# Minibinder variants against KhpA

The target was the RNA-binding protein KhpA from Bacillota, possibly a single domain of it.

Target sequence: MNEPVPSGARALLVLLLSNLVDHPDAVRVLEQERSGAVIFRVSVHPEDVGKVVGRGGRIVKAIRNLVRAAASQEGRRAMVEVGSP

Starting binder: ESELEGFTIRVRIKRNENGNGYVFELEMRADGRPMRMVFEVGPNKDKPISEEELREYFEDFLIVFEAAVERALRRAARRRRREEEEEEEQ

A model of the two together, with the target as the first chain:
Amino acid sequence: MNEPVPSGARALLVLLLSNLVDHPDAVRVLEQERSGAVIFRVSVHPEDVGKVVGRGGRIVKAIRNLVRAAASQEGRRAMVEVGSP
Amino acid sequence: ESELEGFTIRVRIKRNENGNGYVFELEMRADGRPMRMVFEVGPNKDKPISEEELREYFEDFLIVFEAAVERALRRAARRRRREEEEEEEQ
């Protein structure tokens, strides 16, 4: 009963990433709770980083906005961080 | 004209199950393989989603979809080259 329950925001994030990358098996989303917010720490295959970020960061910015909207509908604040472990 | 390039695209916006929000569905078939992206948006608490908010979410959804389409088309182009070689052999 106390297992981490995937949020709708996490599922959306995974869906978006899976459609952008060539190596979906390397996609990792770590959920971390912090001061009333949740942080989704994302790592992907190094070859896929540019595909997730996009030119000028426009794709990752759009991803953040969509995930934030989904989390807000669940009553949560969410942040998305894309980077190395 | 999408038929000549070997793909079709379908875009749908519909009300969600509760009737209080919207679901964006984008579907593409390239080389016979479907790709589907779905995003659901509903009211924040008691507030209905405004038209401006809906447009902004749709714009962001399209940015991600466009990137996914570009990737799918690249895969389809590789597949088409192989089929042309096979047709030559027939």

All structures and effects on binding described here came from computational prediction, and none was measured.

## 1. G21F

Computed ranking of G21F against the target placed it above the reference, meaning the best design so far, here the starting binder. G21, in the binder's second strand, had no consistent target contact, and the phenylalanine only grazed target Q73. So light a touch hardly explained the gain. The variant became the reference.

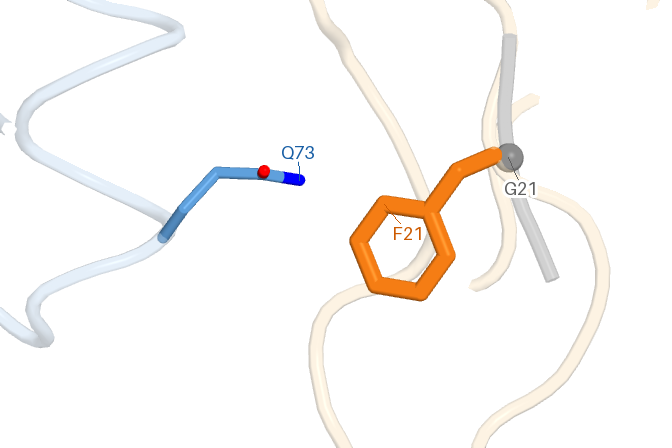
G21F near target Q73, with the old side chain in gray, the new one in orange and target residues in blue. Dashes in these pictures mark polar contacts in a single prediction; the text counts only contacts that most of the models share.

## 2. M37L/G42N

When M37L/G42N was introduced, the predicted complex was weaker, and the reference stayed unchanged. In the binder's third strand, leucine lay against target N19 as methionine had, while loop position 42 kept its backbone hydrogen bond to target Q73. Binder V38, however, lost contact with target V5. The strand may have settled differently, but neither replacement could be singled out.

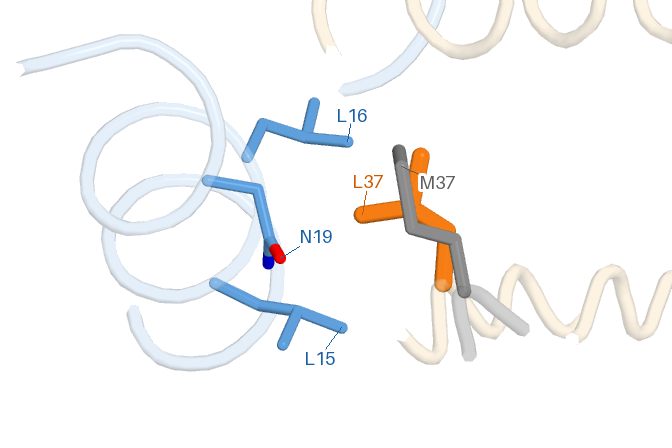
M37L with target L15, L16 and N19.

## 3. F21G/I63N

With F21G/I63N, modelled binding fell sharply, and no reliable complex emerged. F21G undid the earlier replacement. Binder I63, in the helix, had rested against target R58, I59 and A62, a largely nonpolar surface poorly suited to an amide. Since the starting binder had docked with G21, the asparagine was the likelier cause. Neither replacement was kept.

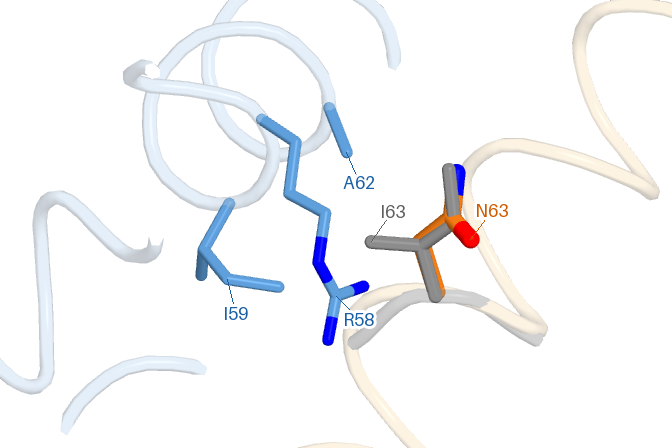
I63N with target R58, I59 and A62.

## 4. F39L

The prediction for F39L placed it far below the reference, with no dependable docking, and it was dropped. From the third strand, binder F39 had pressed against target L12 and L66. Leucine is also hydrophobic, so the loss suggested that the site needed the reach or flat shape of the ring.

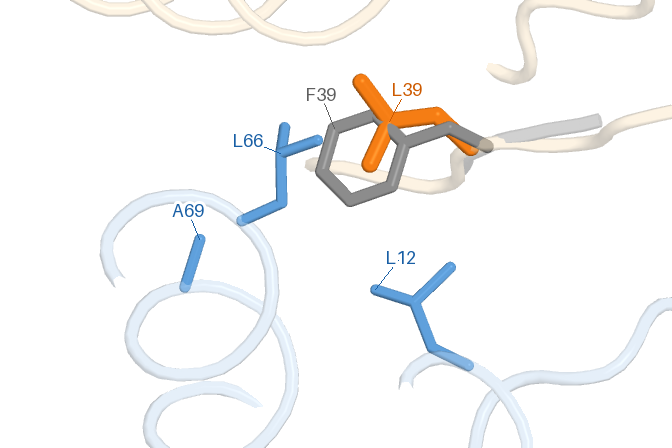
F39L with target L12, L66 and A69.

## 5. F39A

When F39A was introduced, the modelled complex was much weaker and its arrangement uncertain. Alanine removed the whole ring that had spanned target L12 and L66, presumably leaving a gap between them. Two single replacements now marked binder F39 as an anchor, and it was retained.

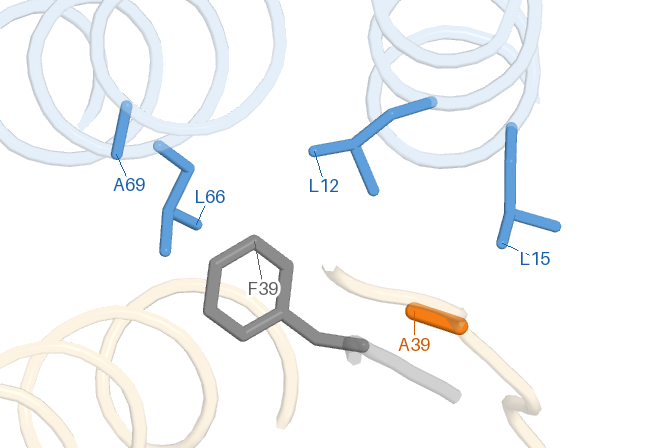
F39A with target L12, L15, L66 and A69.

## 6. N44F/I63V

N44F/I63V brought a steep drop in predicted binding, and the binder could not be placed with confidence. Binder loop residue N44 had hydrogen-bonded to target S72, which a phenylalanine side chain cannot do. Valine at 63 offered one carbon fewer to target R58, I59 and A62. Either loss could have mattered, and the pair was discarded.

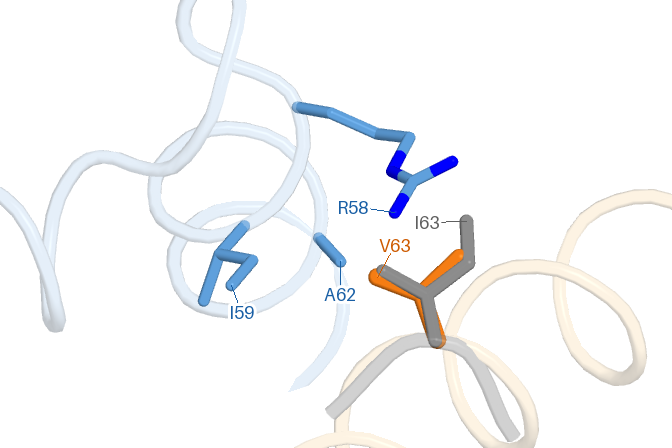
I63V with target R58, I59 and A62.

## 7. A67G

Modelling of A67G put it far below the reference, without a trustworthy complex. The methyl group of binder A67 had sat against target I59. Glycine removes that group and also tends to destabilize helices, so poorer packing and a looser helix were both plausible causes. The alanine stayed.

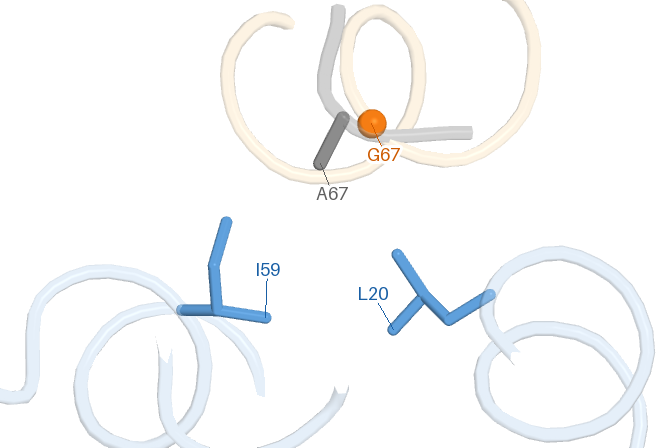
A67G with target L20 and I59.

## 8. F39A/E40V

When F39A/E40V was introduced, the expected complex was much weaker, with no well-defined docking. Binder E40 had only brushed target Q73, and valine there, although well suited to strands, did not make up for the missing ring at target L12 and L66. F39A alone had already caused a loss of this kind. The variant was set aside.

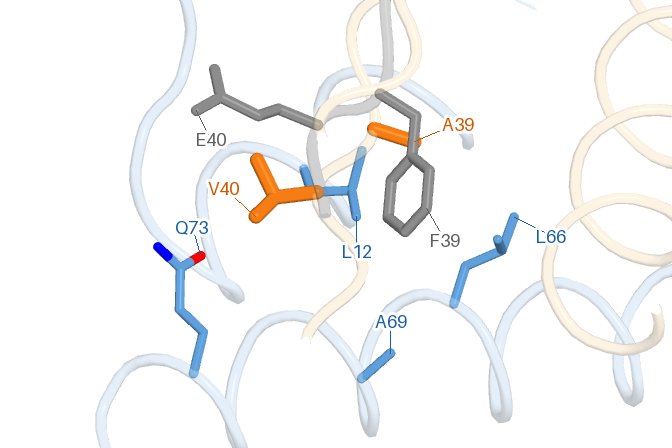
F39A/E40V with target L12, L66, A69 and Q73.

## 9. R71I/R75K

With R71I/R75K, predicted binding held about steady, and the reference was retained. Both positions lie on the binder helix. Isoleucine kept R71's packing against target L20 and K51 but lost its hydrogen bond to the K51 backbone. Lysine at 75 preserved the salt bridge to target D22 and added a hydrogen bond to the backbone of target V21. The loss and gain may have balanced.

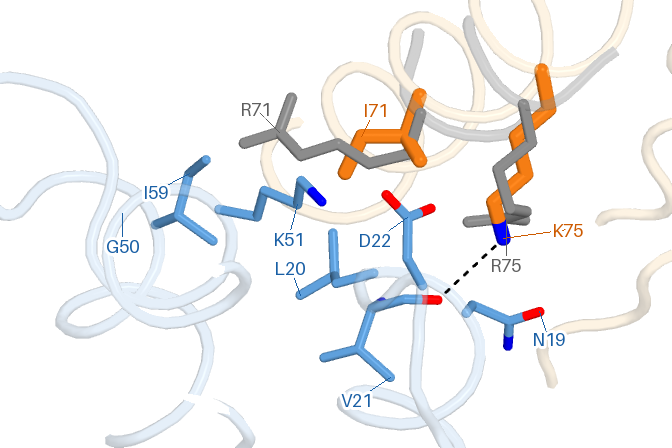
R71I/R75K with target N19, L20, V21, D22, G50, K51 and I59.

## 10. V41I/Y57L

Computed ranking of V41I/Y57L placed it above the reference. Binder V41, in the third strand, had scarcely reached target Q73, whereas the longer isoleucine lay against both A69 and Q73. On the binder helix, leucine kept Y57's contact with target A69 and added L66. Both aliphatic side chains seemed to fit this target helix more closely, though their contributions were not separated. The pair was carried forward.

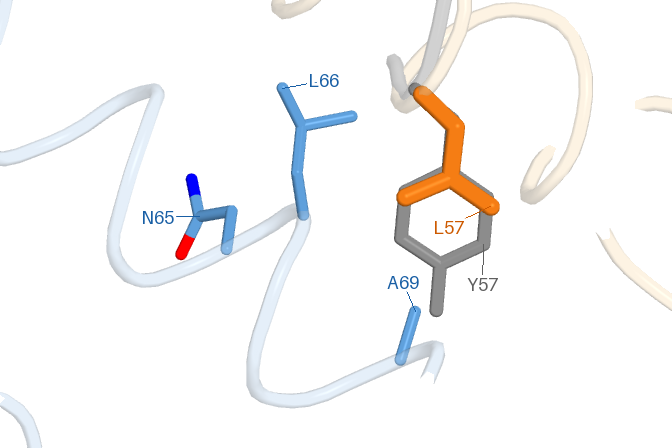
Y57L with target N65, L66 and A69.

## 11. G42R/R71K

When G42R/R71K was introduced, the predicted complex was much weaker. Binder position 42 only skimmed target Q73, before and after. Lysine at 71 left the like-charged target K51 and lay against L20, V21 and D22, hydrogen-bonding to the V21 backbone but lacking R71's salt bridge to D22.

Binder I41 also lost target A69 and Q73, and binder I63 lost target R58. Replacing the flexible glycine may have disturbed neighboring I41, although this was not tested alone. Neither replacement was kept.

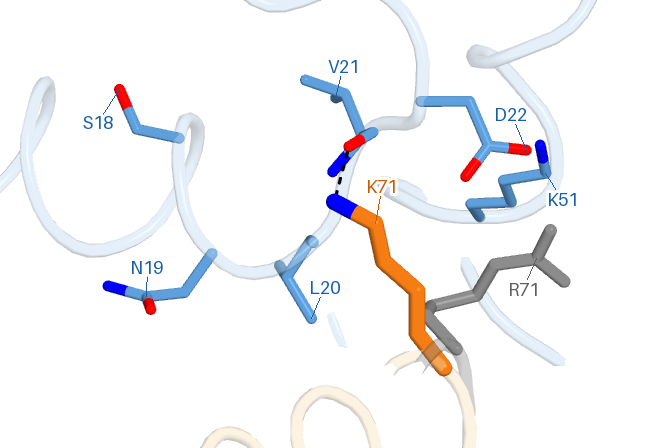
R71K with target S18, N19, L20, V21, D22 and K51.

## 12. N44D/V64I

N44D/V64I raised modelled binding and became the reference. Binder N44 had by now only a glancing contact with target Q73, and aspartate made no lasting one. On the helix, isoleucine at 64 kept valine's contacts with target L16 and L20 and also reached target A62 and I63.

Fuller packing of this hydrophobic patch was the likelier source of the gain, though V64I was not isolated. The gain came despite binder I63 losing target I59 and binder R71 losing target L20.

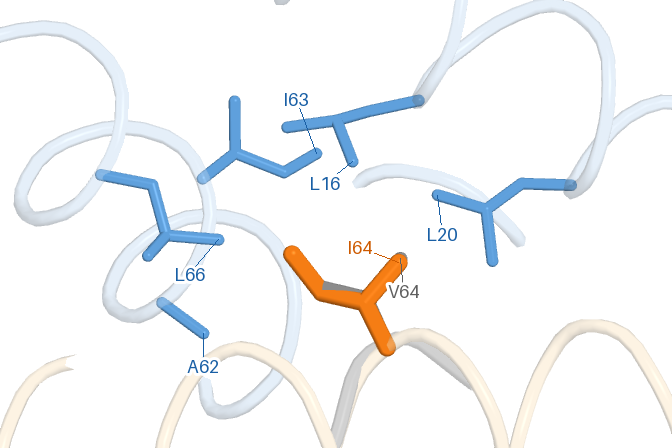
V64I with target L16, L20, A62, I63 and L66.

## 13. F39A/E40M

The prediction for F39A/E40M placed it far below the reference, and it was dropped. A complex was modelled this time, but alanine only grazed target V5, L12 and L15 and no longer reached L66. Methionine exchanged E40's packing against target V5 for faint contacts with V5, P6 and S7.

Binder I41 again lost target A69 and Q73. New packing of binder I49, D60 and R71 against target Q73, N65 and L20, respectively, apparently could not replace the ring.

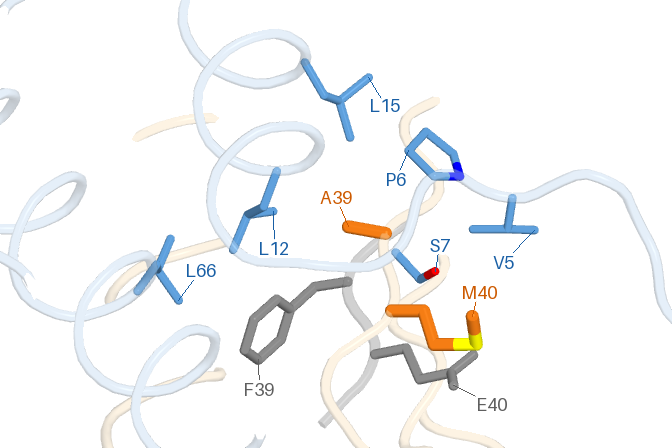
F39A/E40M with target V5, P6, S7, L12, L15 and L66.

## 14. N18E/R71K

When N18E/R71K was introduced, the computed complex was weaker, so the reference stood. Binder loop position 18 made no persistent target contact in either form. Lysine at 71 again moved away from target K51, lying against L20 and V21 and hydrogen-bonding to the V21 backbone. Both binder positions 71 and 75 lost their salt bridges to target D22. That may explain the decline, although an indirect effect of N18E remained possible.

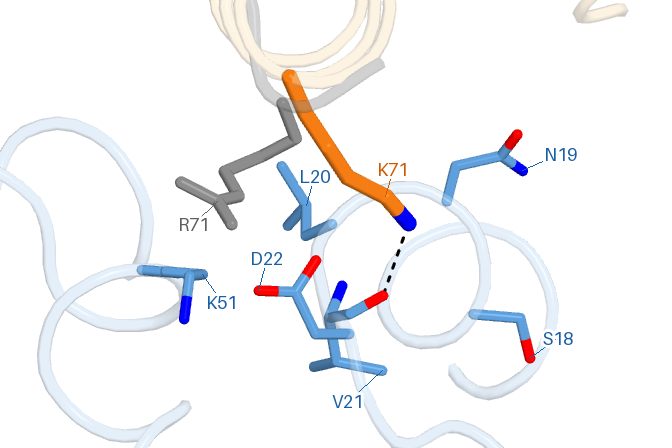
R71K with target S18, N19, L20, V21, D22 and K51.

## 15. P43S/R78Y

With P43S/R78Y, predicted binding dropped steeply, and the variant was not kept. Serine lost binder P43's slight contact with target Q73, although binder G42 gained a backbone hydrogen bond to it. On the helix, tyrosine gave up R78's salt bridge to target D22 and found no stable partner. The missing charge, a loop loosened without proline, or both could have been responsible.

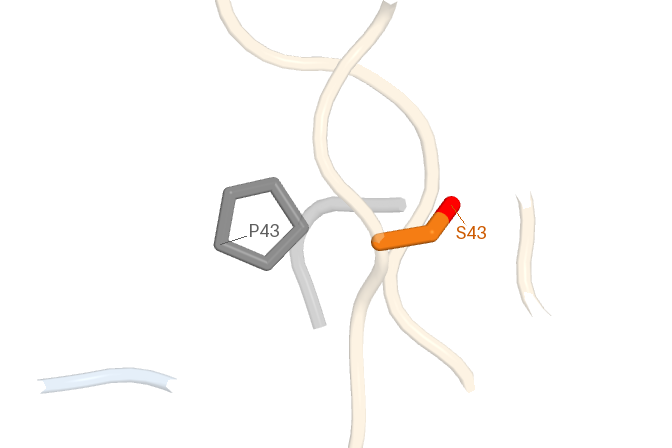
P43S, with the old binder laid onto the new pose and no target residue close enough to be drawn.

## 16. I63Y/I64Y

Modelling of I63Y/I64Y put it far below the reference, with no credible docking. Binder I63 had lain against target R58 and A62, and binder I64 against target L16, L20, A62 and I63. Two bulky rings with polar hydroxyls probably crowded this closely packed region, though the effect of each was unknown. Both isoleucines stayed.

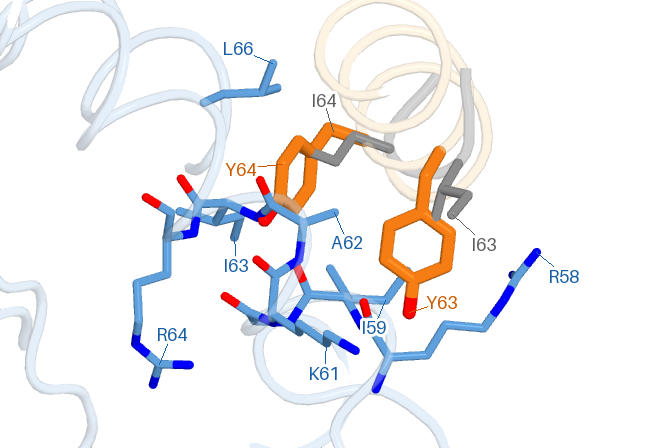
I63Y/I64Y laid onto the earlier design's pose, with target residues R58 through R64 and L66.

## 17. I41Q/R75L

When I41Q/R75L was introduced, the predicted complex was much weaker, and the variant was discarded. Polar glutamine at 41 kept contact with target Q73 but lost A69. Leucine at 75 could not form the salt bridge to target D22 and had no steady contact. The binder shifted, its R71 leaving target K51 for L20 and V21 and hydrogen-bonding to the V21 backbone. Weakening both ends of the interface may have allowed the movement.

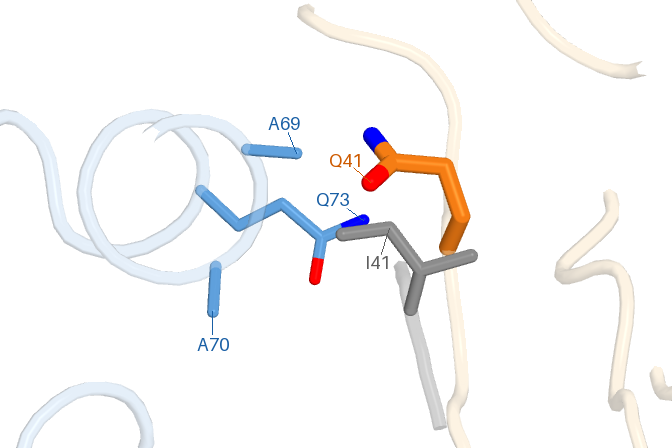
I41Q with target A69, A70 and Q73.

## Final design

The best design was variant 12, carrying G21F/V41I/N44D/Y57L/V64I. It was predicted to bind far better than the starting binder, with a confidently modelled interface.

Final binder: ESELEGFTIRVRIKRNENGNFYVFELEMRADGRPMRMVFEIGPDKDKPISEEELRELFEDFLIIFEAAVERALRRAARRRRREEEEEEEQ

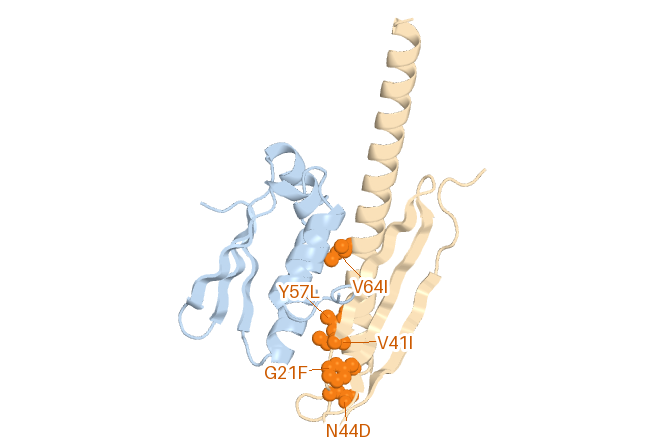
The final complex, with the target in pale blue, the binder in pale orange and side chains that differ from the start as orange spheres.

## What the target wants from a binder

The predictions favored a closely fitted hydrophobic center. The clearest requirements, from single replacements, were binder F39 against target L12 and L66 and binder A67 against target I59. Paired replacements supported medium-sized aliphatic side chains around them: binder I41 and L57 at target A69, binder I63 at target R58 and A62, and binder I64 at target L16 and L20. Binder F61 also covered target L16 and L66, and binder D60 hydrogen-bonded to target N65, but neither was varied. Binder F21 helped for reasons the contacts left unclear.

At the edge, the models favored positive charge near target D22, supplied by binder R71, R75 and R78, although isoleucine at 71 together with lysine at 75 was tolerated in an earlier reference. They disfavored shrinking binder F39 or A67. On the less direct evidence of pairs, they also argued against polar, smaller or bulkier residues at binder 63, tyrosine at 64, glutamine at 41, lysine at 71, uncharged residues at 75 or 78, and replacing G42 or P43.